Nanobody substitutions against a four-helix bundle protein

The target was a four-helix bundle protein from Bacteroidota.

Target sequence: MENTGNRIVDISFEFALNVIKFTEMLEDQRIYRLADQLWRSGTSIGANIEEAQCAETRLDFIHKLKIAAKECEETSYWLKICRRHERYPFDESLWQQNEEIKRILSAIIGTSRRRLNNRNRKQ

Starting nanobody sequence: AVQLQASGGGFVQPGGSLRLSCAASGFTVRVYDMGWFRQAPGKEREFVSAISGDRGSTYYADSVKGRFTISRDNSKNTVYLQMNSLRAEDTATYYCARENLLVDLGPERPGAYDVWGQGTQVTVSS

The predicted pose of the binder on its target:
Amino acid sequence: MENTGNRIVDISFEFALNVIKFTEMLEDQRIYRLADQLWRSGTSIGANIEEAQCAETRLDFIHKLKIAAKECEETSYWLKICRRHERYPFDESLWQQNEEIKRILSAIIGTSRRRLNNRNRKQ
Amino acid sequence: AVQLQASGGGFVQPGGSLRLSCAASGFTVRVYDMGWFRQAPGKEREFVSAISGDRGSTYYADSVKGRFTISRDNSKNTVYLQMNSLRAEDTATYYCARENLLVDLGPERPGAYDVWGQGTQVTVSS
Repeated sequence: MENTGNRIVDISFEFALNVIKFTEMLEDQRIYRLADQLWRSGTSIGANIEEAQCAETRLDFIHKLKIAAKECEETSYWLKICRRHERYPFDESLWQQNEEIKRILSAIIGTSRRRLNNRNRKQ
Repeated sequence: AVQLQASGGGFVQPGGSLRLSCAASGFTVRVYDMGWFRQAPGKEREFVSAISGDRGSTYYADSVKGRFTISRDNSKNTVYLQMNSLRAEDTATYYCARENLLVDLGPERPGAYDVWGQGTQVTVSS
């Protein structure tokens, strides 16, 4: 039985696998440059989230998650290109998964920053 | 995997002492607020104590102030609850918990936590 208590780790890993699958489809259609960029940014999200689990301080944790969030923004950019290009396939599920990850990262970063700034909420 | 393992419970006479341990794996305790809760049969889970991440500010339920002390050993990735002057009403299963970063609730609320240990039984009886 999987016990993670860490939803963002799980969904970002699944997202990475889905990105790999989609980029293989792009390569089958000879869309190599986009596939390369999307593969890198899309799999980097989960990699940075994993690194965050080993953070030694709350500041380091926030830093690692911010890197993951920047990779989500880059991934959005490549996916937008897929959506707007006449000949490229677009995967709505990947778009939605990336958006969900962005929202969850924003919430975690926000709460973590608040804890860092307001540590003595009750004295 | 992310896990918390509480231990150190047992039987003790009124006025006695116990130290509970909460060993964490899969995450660094210093990054999170960590809490202790307890539940007696037929009662709701109640807040006992919490320690904040990084600086280690401590919080206590009124019923345990002056008797219980929460602490953290970052090198062992473990949180402790030192329980002194134990009373019959302290009898309960004690649970440790890790902060849920997706919600912004006070440390005394069970909903503020999303990873829970199995619990360790503390019984205070003559």

However plausible they may seem, the structures and binding effects described here were all computed, not measured.

The first variant changed the nanobody's Y to F at position 32, in CDR1, and E to Q at position 99, in CDR3. Y32 had only brushed the target's Q53, R58 and F61, while E99 had formed salt bridges with target R58 and R115. The pair was predicted to be strongly deleterious, and the starting sequence remained the working design. No reliable binding pose emerged. Glutamine has roughly the shape of glutamate without its charge, so weaker attraction to the arginines was a likely cause, although the substitutions were not tested separately.

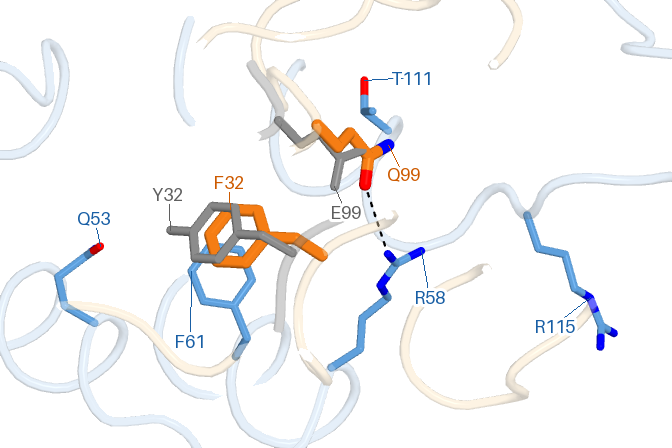
E to Q at position 99 and Y to F at position 32 near target R58, F61 and R115, with old side chains in gray, new ones in orange and target residues in blue. Throughout, dashed lines are the polar contacts of just the one model drawn; the text counts only contacts that most of the models share.

The next variant made two substitutions in CDR1, F to L at position 27 and D to P at position 33. F27 had grazed target Q53, and D33 had formed salt bridges with target R58 and R115. Predicted binding was greatly reduced, and the nanobody could not be placed on the target with confidence. Proline both removes the charge and restricts the backbone, which made it the more obvious suspect, but the change at position 27 may also have unsettled the loop.

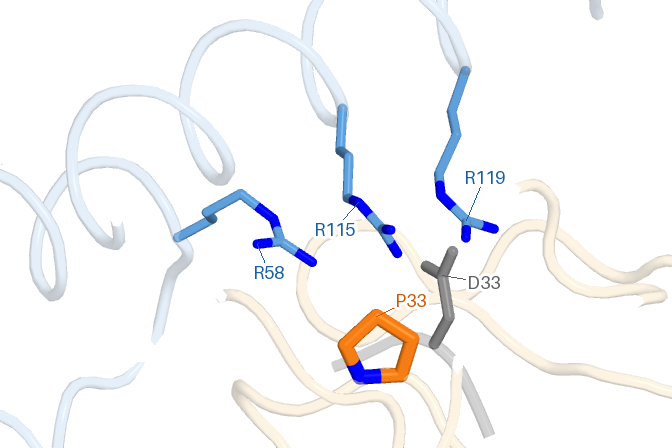
D to P at position 33, with target R58, R115 and R119.

V to L at position 31 lengthened a CDR1 side chain that had rested against target T57 and F61 while its backbone hydrogen-bonded to target R58. This was predicted to be deleterious. The leucine still met T57 and F61 and also reached target A55, but the bond to R58 disappeared. Nanobody R30 gained a hydrogen bond to the backbone of target E56, whereas nanobody T28 and L105 lost theirs to target A55 and R121, respectively. The extra bulk probably nudged the loop out of its close fit.

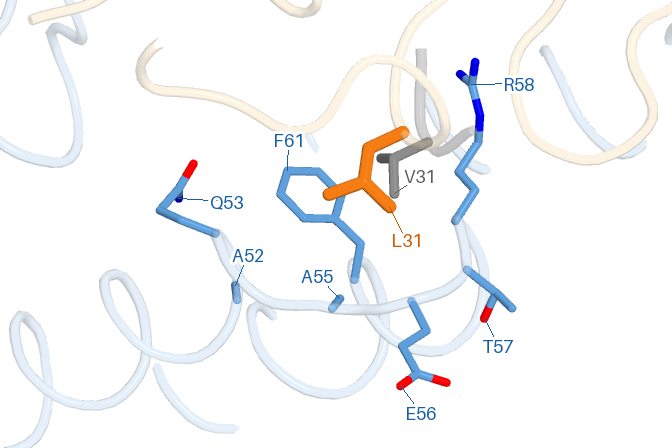
V to L at position 31, beside target A55, E56, T57, R58 and F61.

Another variant carried Y to E at position 32, replacing the ring that lightly touched target Q53, R58 and F61. Predicted binding was reduced. The glutamate only skimmed R58 and formed no salt bridge. Some contacts appeared elsewhere, but nanobody D33 and D104 lost their salt bridges to target R115, and nanobody L105 lost its bond to target R121. Placing an acid near an arginine was apparently not enough, and the tyrosine may have helped to position the surrounding loops.

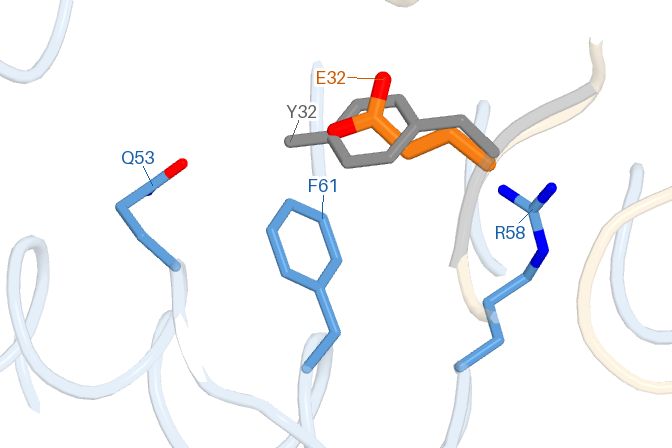
Y to E at position 32, with target Q53, R58 and F61.

Three substitutions then came together: R to Q at position 55 and Y to E at position 59 in CDR2, and L to S at position 101 in CDR3. Neither CDR2 residue had a steady partner, but L101 had packed against target F61 and I108, with a backbone hydrogen bond to target T111. The combination was predicted to be deleterious and was dropped. In a shifted pose, S101 kept I108 and T111 but lost F61, Q55 reached target Q123, and nanobody D33 and D104 again parted from target R115. A small polar serine probably covered the hydrophobic patch poorly, though the other substitutions could have contributed.

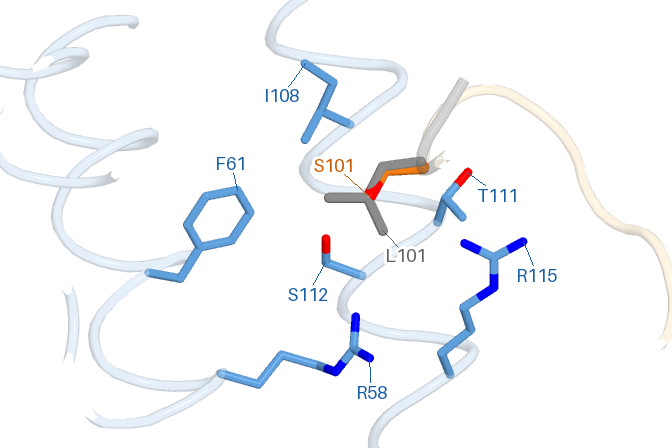
L to S at position 101, among target residues including F61, I108 and T111.

The following variant paired T to N at position 28, in CDR1, with P to Y at position 107, in CDR3. T28 had hydrogen-bonded to the backbone of target A55, and P107 had lain against target R121. Predicted binding was improved, and this became the working design. Both new residues kept those interactions, and nanobody E99 added a salt bridge to R121. Tyrosine offers arginine a broad face and frees the backbone from proline's constraints, which may have suited the target's C-terminal tail, but this comparison could not divide the credit.

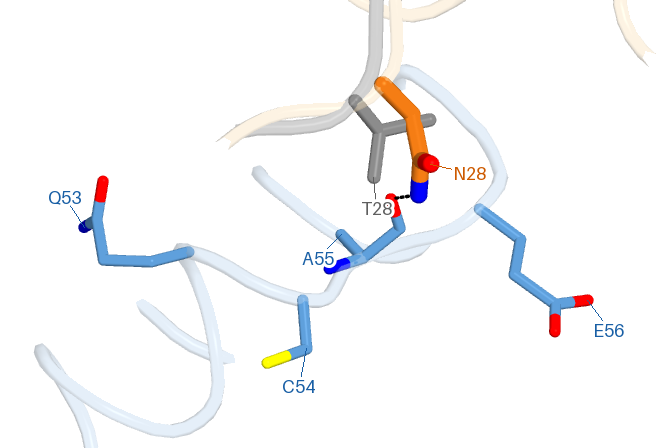
T to N at position 28, next to target Q53, C54, A55 and E56.

On this new background, E to K at position 99 reversed the charge of a residue that had formed salt bridges with target R58, R115 and R121. The effect was predicted to be strongly deleterious, and no dependable pose was found. A lysine here would put positive charge amid the arginines, presumably turning attraction into repulsion. Because this substitution came alone, it pointed directly to the importance of E99.

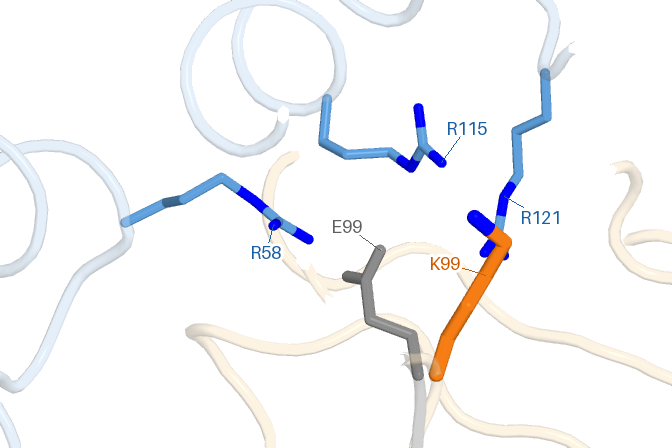
E to K at position 99, with the variant overlaid on the earlier design's pose beside target R58, R115 and R121.

Next came D to E at position 33, S to Y at position 52 and L to G at position 101, one in each CDR. D33 had paired with target R58, R115 and R121, S52 had no lasting contact, and L101 had sat against target F61 and I108. Predicted binding was sharply reduced, leaving no trustworthy model of the complex. The longer acid may have fitted badly, the tyrosine may have crowded its neighbors, or the glycine may have left the hydrophobic patch bare. The result could not distinguish among these.

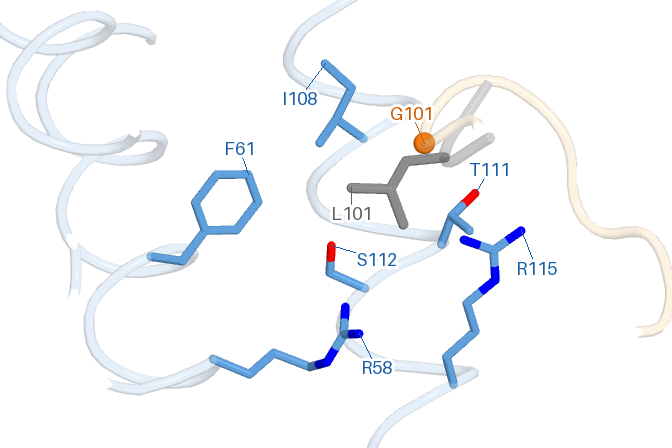
L to G at position 101, with nearby target residues including F61, I108 and T111.

A to W at position 112 enlarged a CDR3 residue that had scarcely reached target R121. It was predicted to be highly deleterious. The tryptophan packed against target R115, which also gained contacts with nanobody E99 and V103. However, R115 lost its salt bridges to nanobody D33 and D104, and E99 lost its bridge to R121. The large ring seemed to disrupt a charge network that was worth more than the added packing.

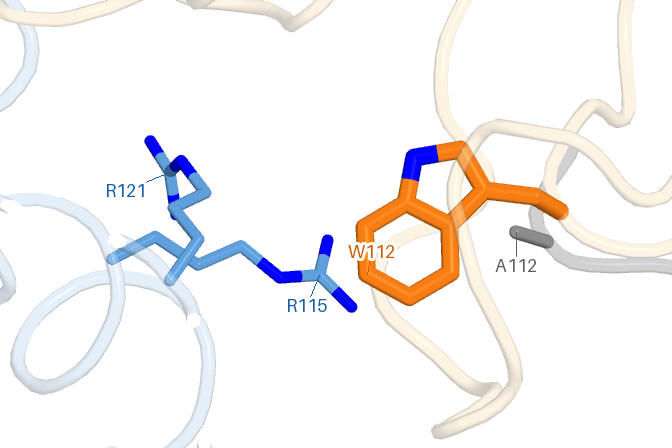
A to W at position 112, with target R115 and R121.

One residue along, Y to D at position 113 replaced another side chain in only marginal contact with target R121. Predicted binding was much reduced, no convincing pose remained, and the working design was kept. So faint a contact did not explain the loss. The tyrosine may instead have supported the shape of CDR3.

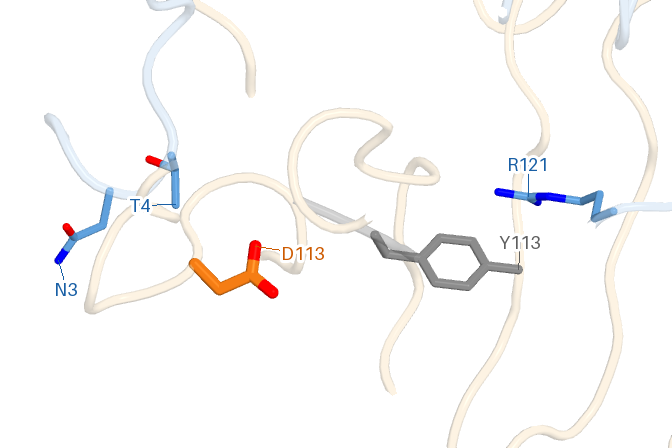
Y to D at position 113, with the variant overlaid on the earlier design's pose near target N3, T4 and R121.

In CDR2, D to S at position 54 altered a residue that had leaned on target R58 and hydrogen-bonded to its backbone. The substitution was predicted to be beneficial and entered the working design. Serine also hydrogen-bonded to R58, and it packed against target L116. Contacts with the tail rearranged: target R121 left nanobody D33, E99 and L105 for a salt bridge with nanobody D62, while D33 picked up target R119. The aspartate had made no salt bridge, so its charge was perhaps dispensable, and the gain may have come from the wider rearrangement.

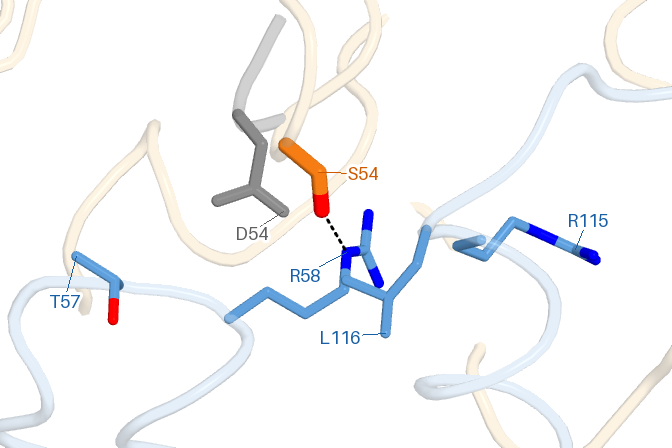
D to S at position 54, with target T57, R58, R115 and L116.

Y to E at position 32 was then tried in the updated working design, where the tyrosine still made only glancing contact with target Q53, R58 and F61. This time predicted binding was greatly reduced, and the complex could not be modelled with confidence. Losses on two backgrounds suggested that the ring had a structural role that its sparse target contacts did not reveal.

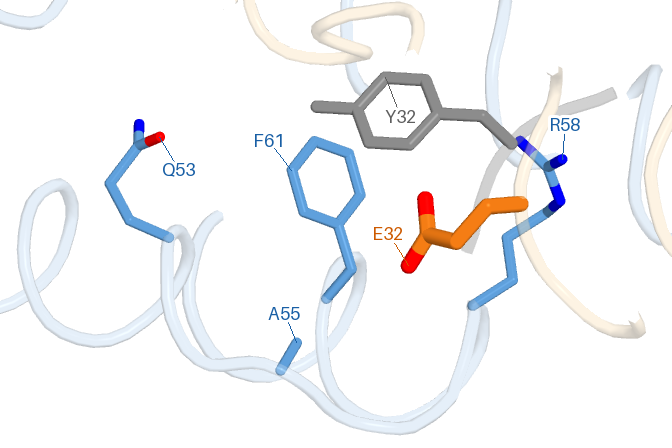
Y to E at position 32, near target Q53, A55, R58 and F61.

A further variant combined R to N at position 30, S to D at position 54 and E to S at position 108. In CDR1, R30 had brushed target E56, T57 and R58. S54 had contacted target R58 and L116. In CDR3, E108 had held target R121 through a salt bridge and a backbone hydrogen bond, and had packed against target K122. Predicted binding was improved, and all three substitutions were carried forward.

The pose shifted, with N30 hydrogen-bonding to the backbone of target E56, D54 resuming its earlier contacts with target R58, and S108 bonding to the backbone of target Q123. Salt bridges to target R119 were lost, as was the one between nanobody D62 and target R121. Short polar side chains may have suited the exposed backbone of the target's loop and tail, though no single substitution could be credited. Since aspartate returned in a variant predicted to bind better, position 54 appeared to accept either residue.

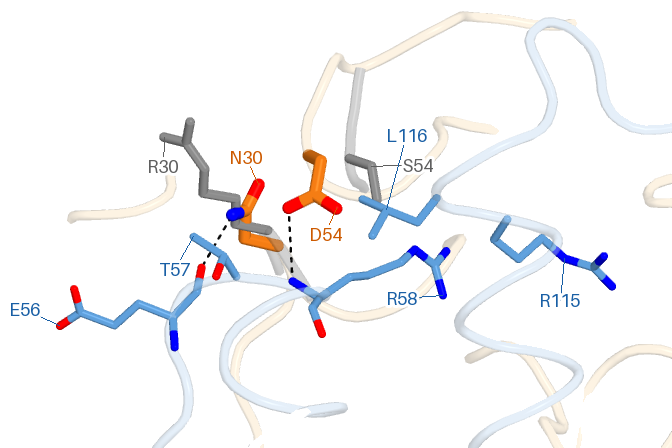
S to D at position 54 and R to N at position 30, with target E56, T57, R58, R115 and L116.

Y to P at position 107 restored the starting residue in that part of CDR3. By now Y107 lay along target R121, K122 and Q123, making backbone-to-backbone hydrogen bonds with K122 and Q123. The reversion was predicted to be strongly deleterious and was not kept. Proline still touched R121 and Q123, but the hydrogen bonds and the packing against K122 were gone. With no backbone NH and a smaller surface, it was probably unable to pair with the tail as tyrosine had.

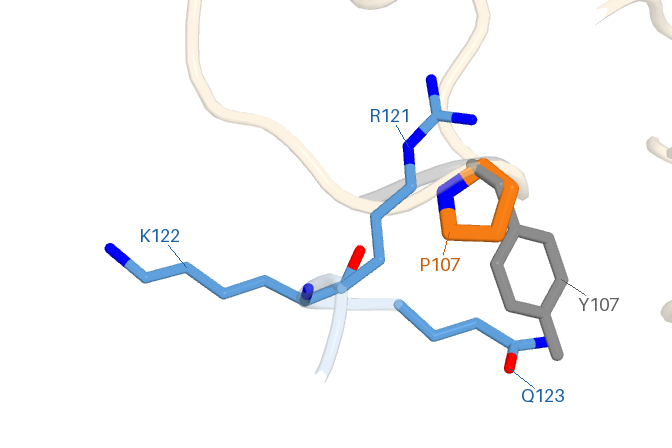
Y to P at position 107, alongside target R121, K122 and Q123.

Another combination joined Y to F at position 32, L to F at position 102 and S to D at position 108. Y32 had grazed target Q53, R58 and F61, L102 in CDR3 had rested on target I108, and S108 had hydrogen-bonded to target Q123. Predicted binding was severely reduced. F32 packed against F61 and F102 spanned target I104 and I108, but D108 hardly reached Q123. Nanobody V31 also lost its bond to target R58, D33 its bridge to target R115, and L101 its packing against target T111. The new aromatic contacts apparently did not repay these losses, although the cause could not be traced to one substitution.

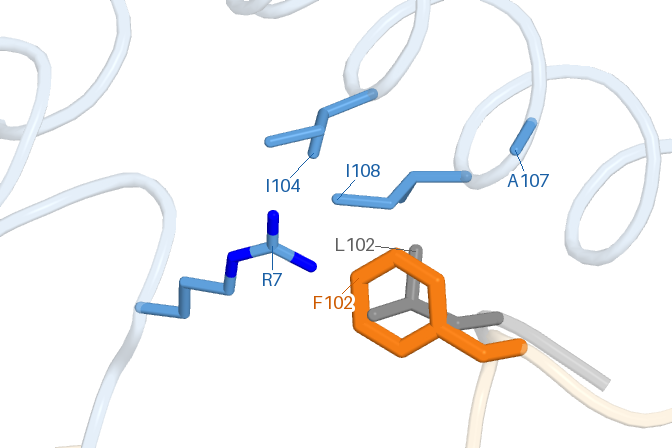
L to F at position 102, with target R7, I104, A107 and I108.

The best design overall therefore differed from the start by T to N at position 28, R to N at position 30, P to Y at position 107 and E to S at position 108. Its predicted binding was greatly improved over that of the starting nanobody, and its interface was modelled with confidence.

Final sequence: AVQLQASGGGFVQPGGSLRLSCAASGFNVNVYDMGWFRQAPGKEREFVSAISGDRGSTYYADSVKGRFTISRDNSKNTVYLQMNSLRAEDTATYYCARENLLVDLGYSRPGAYDVWGQGTQVTVSS

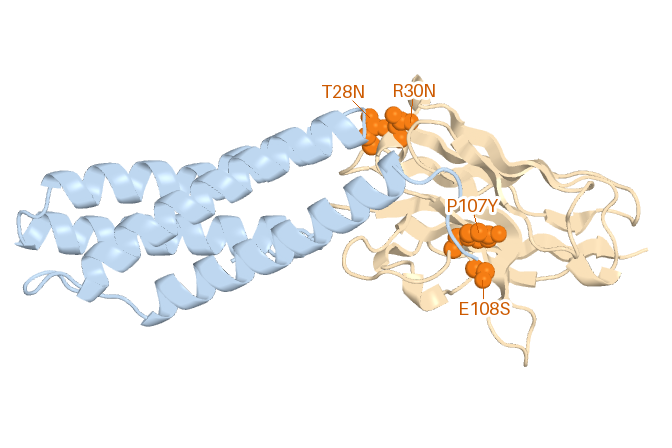
The whole final complex, with the target in pale blue, the nanobody in pale orange and the side chains that differ from the start as orange spheres.

Against this target, the predictions favored a binder with precisely placed acids. Nanobody D33 and E99 engaged target R58, R115 and R121, while nanobody D104 engaged target R114 and R115. Beside this network, they favored the aliphatic side chains of nanobody V31, L101 and L102 over the patch formed by target F61 and I108. Small polar residues suited the edges, with asparagine at position 30 and serine at 108 bonding to exposed target backbone, and either aspartate or serine at 54 meeting target R58. Tyrosine was preferred at 107, where it followed the target's tail, and at 32 and 113, despite little direct contact.

The predictions argued against a positive charge at nanobody position 99, extra bulk at 31 or 112, proline at 107, and acids in place of the tyrosines at 32 and 113. Even on this arginine-rich surface, added negative charge was no guarantee of better predicted binding, and variants that gained packing while giving up salt bridges to target R115 consistently fared worse.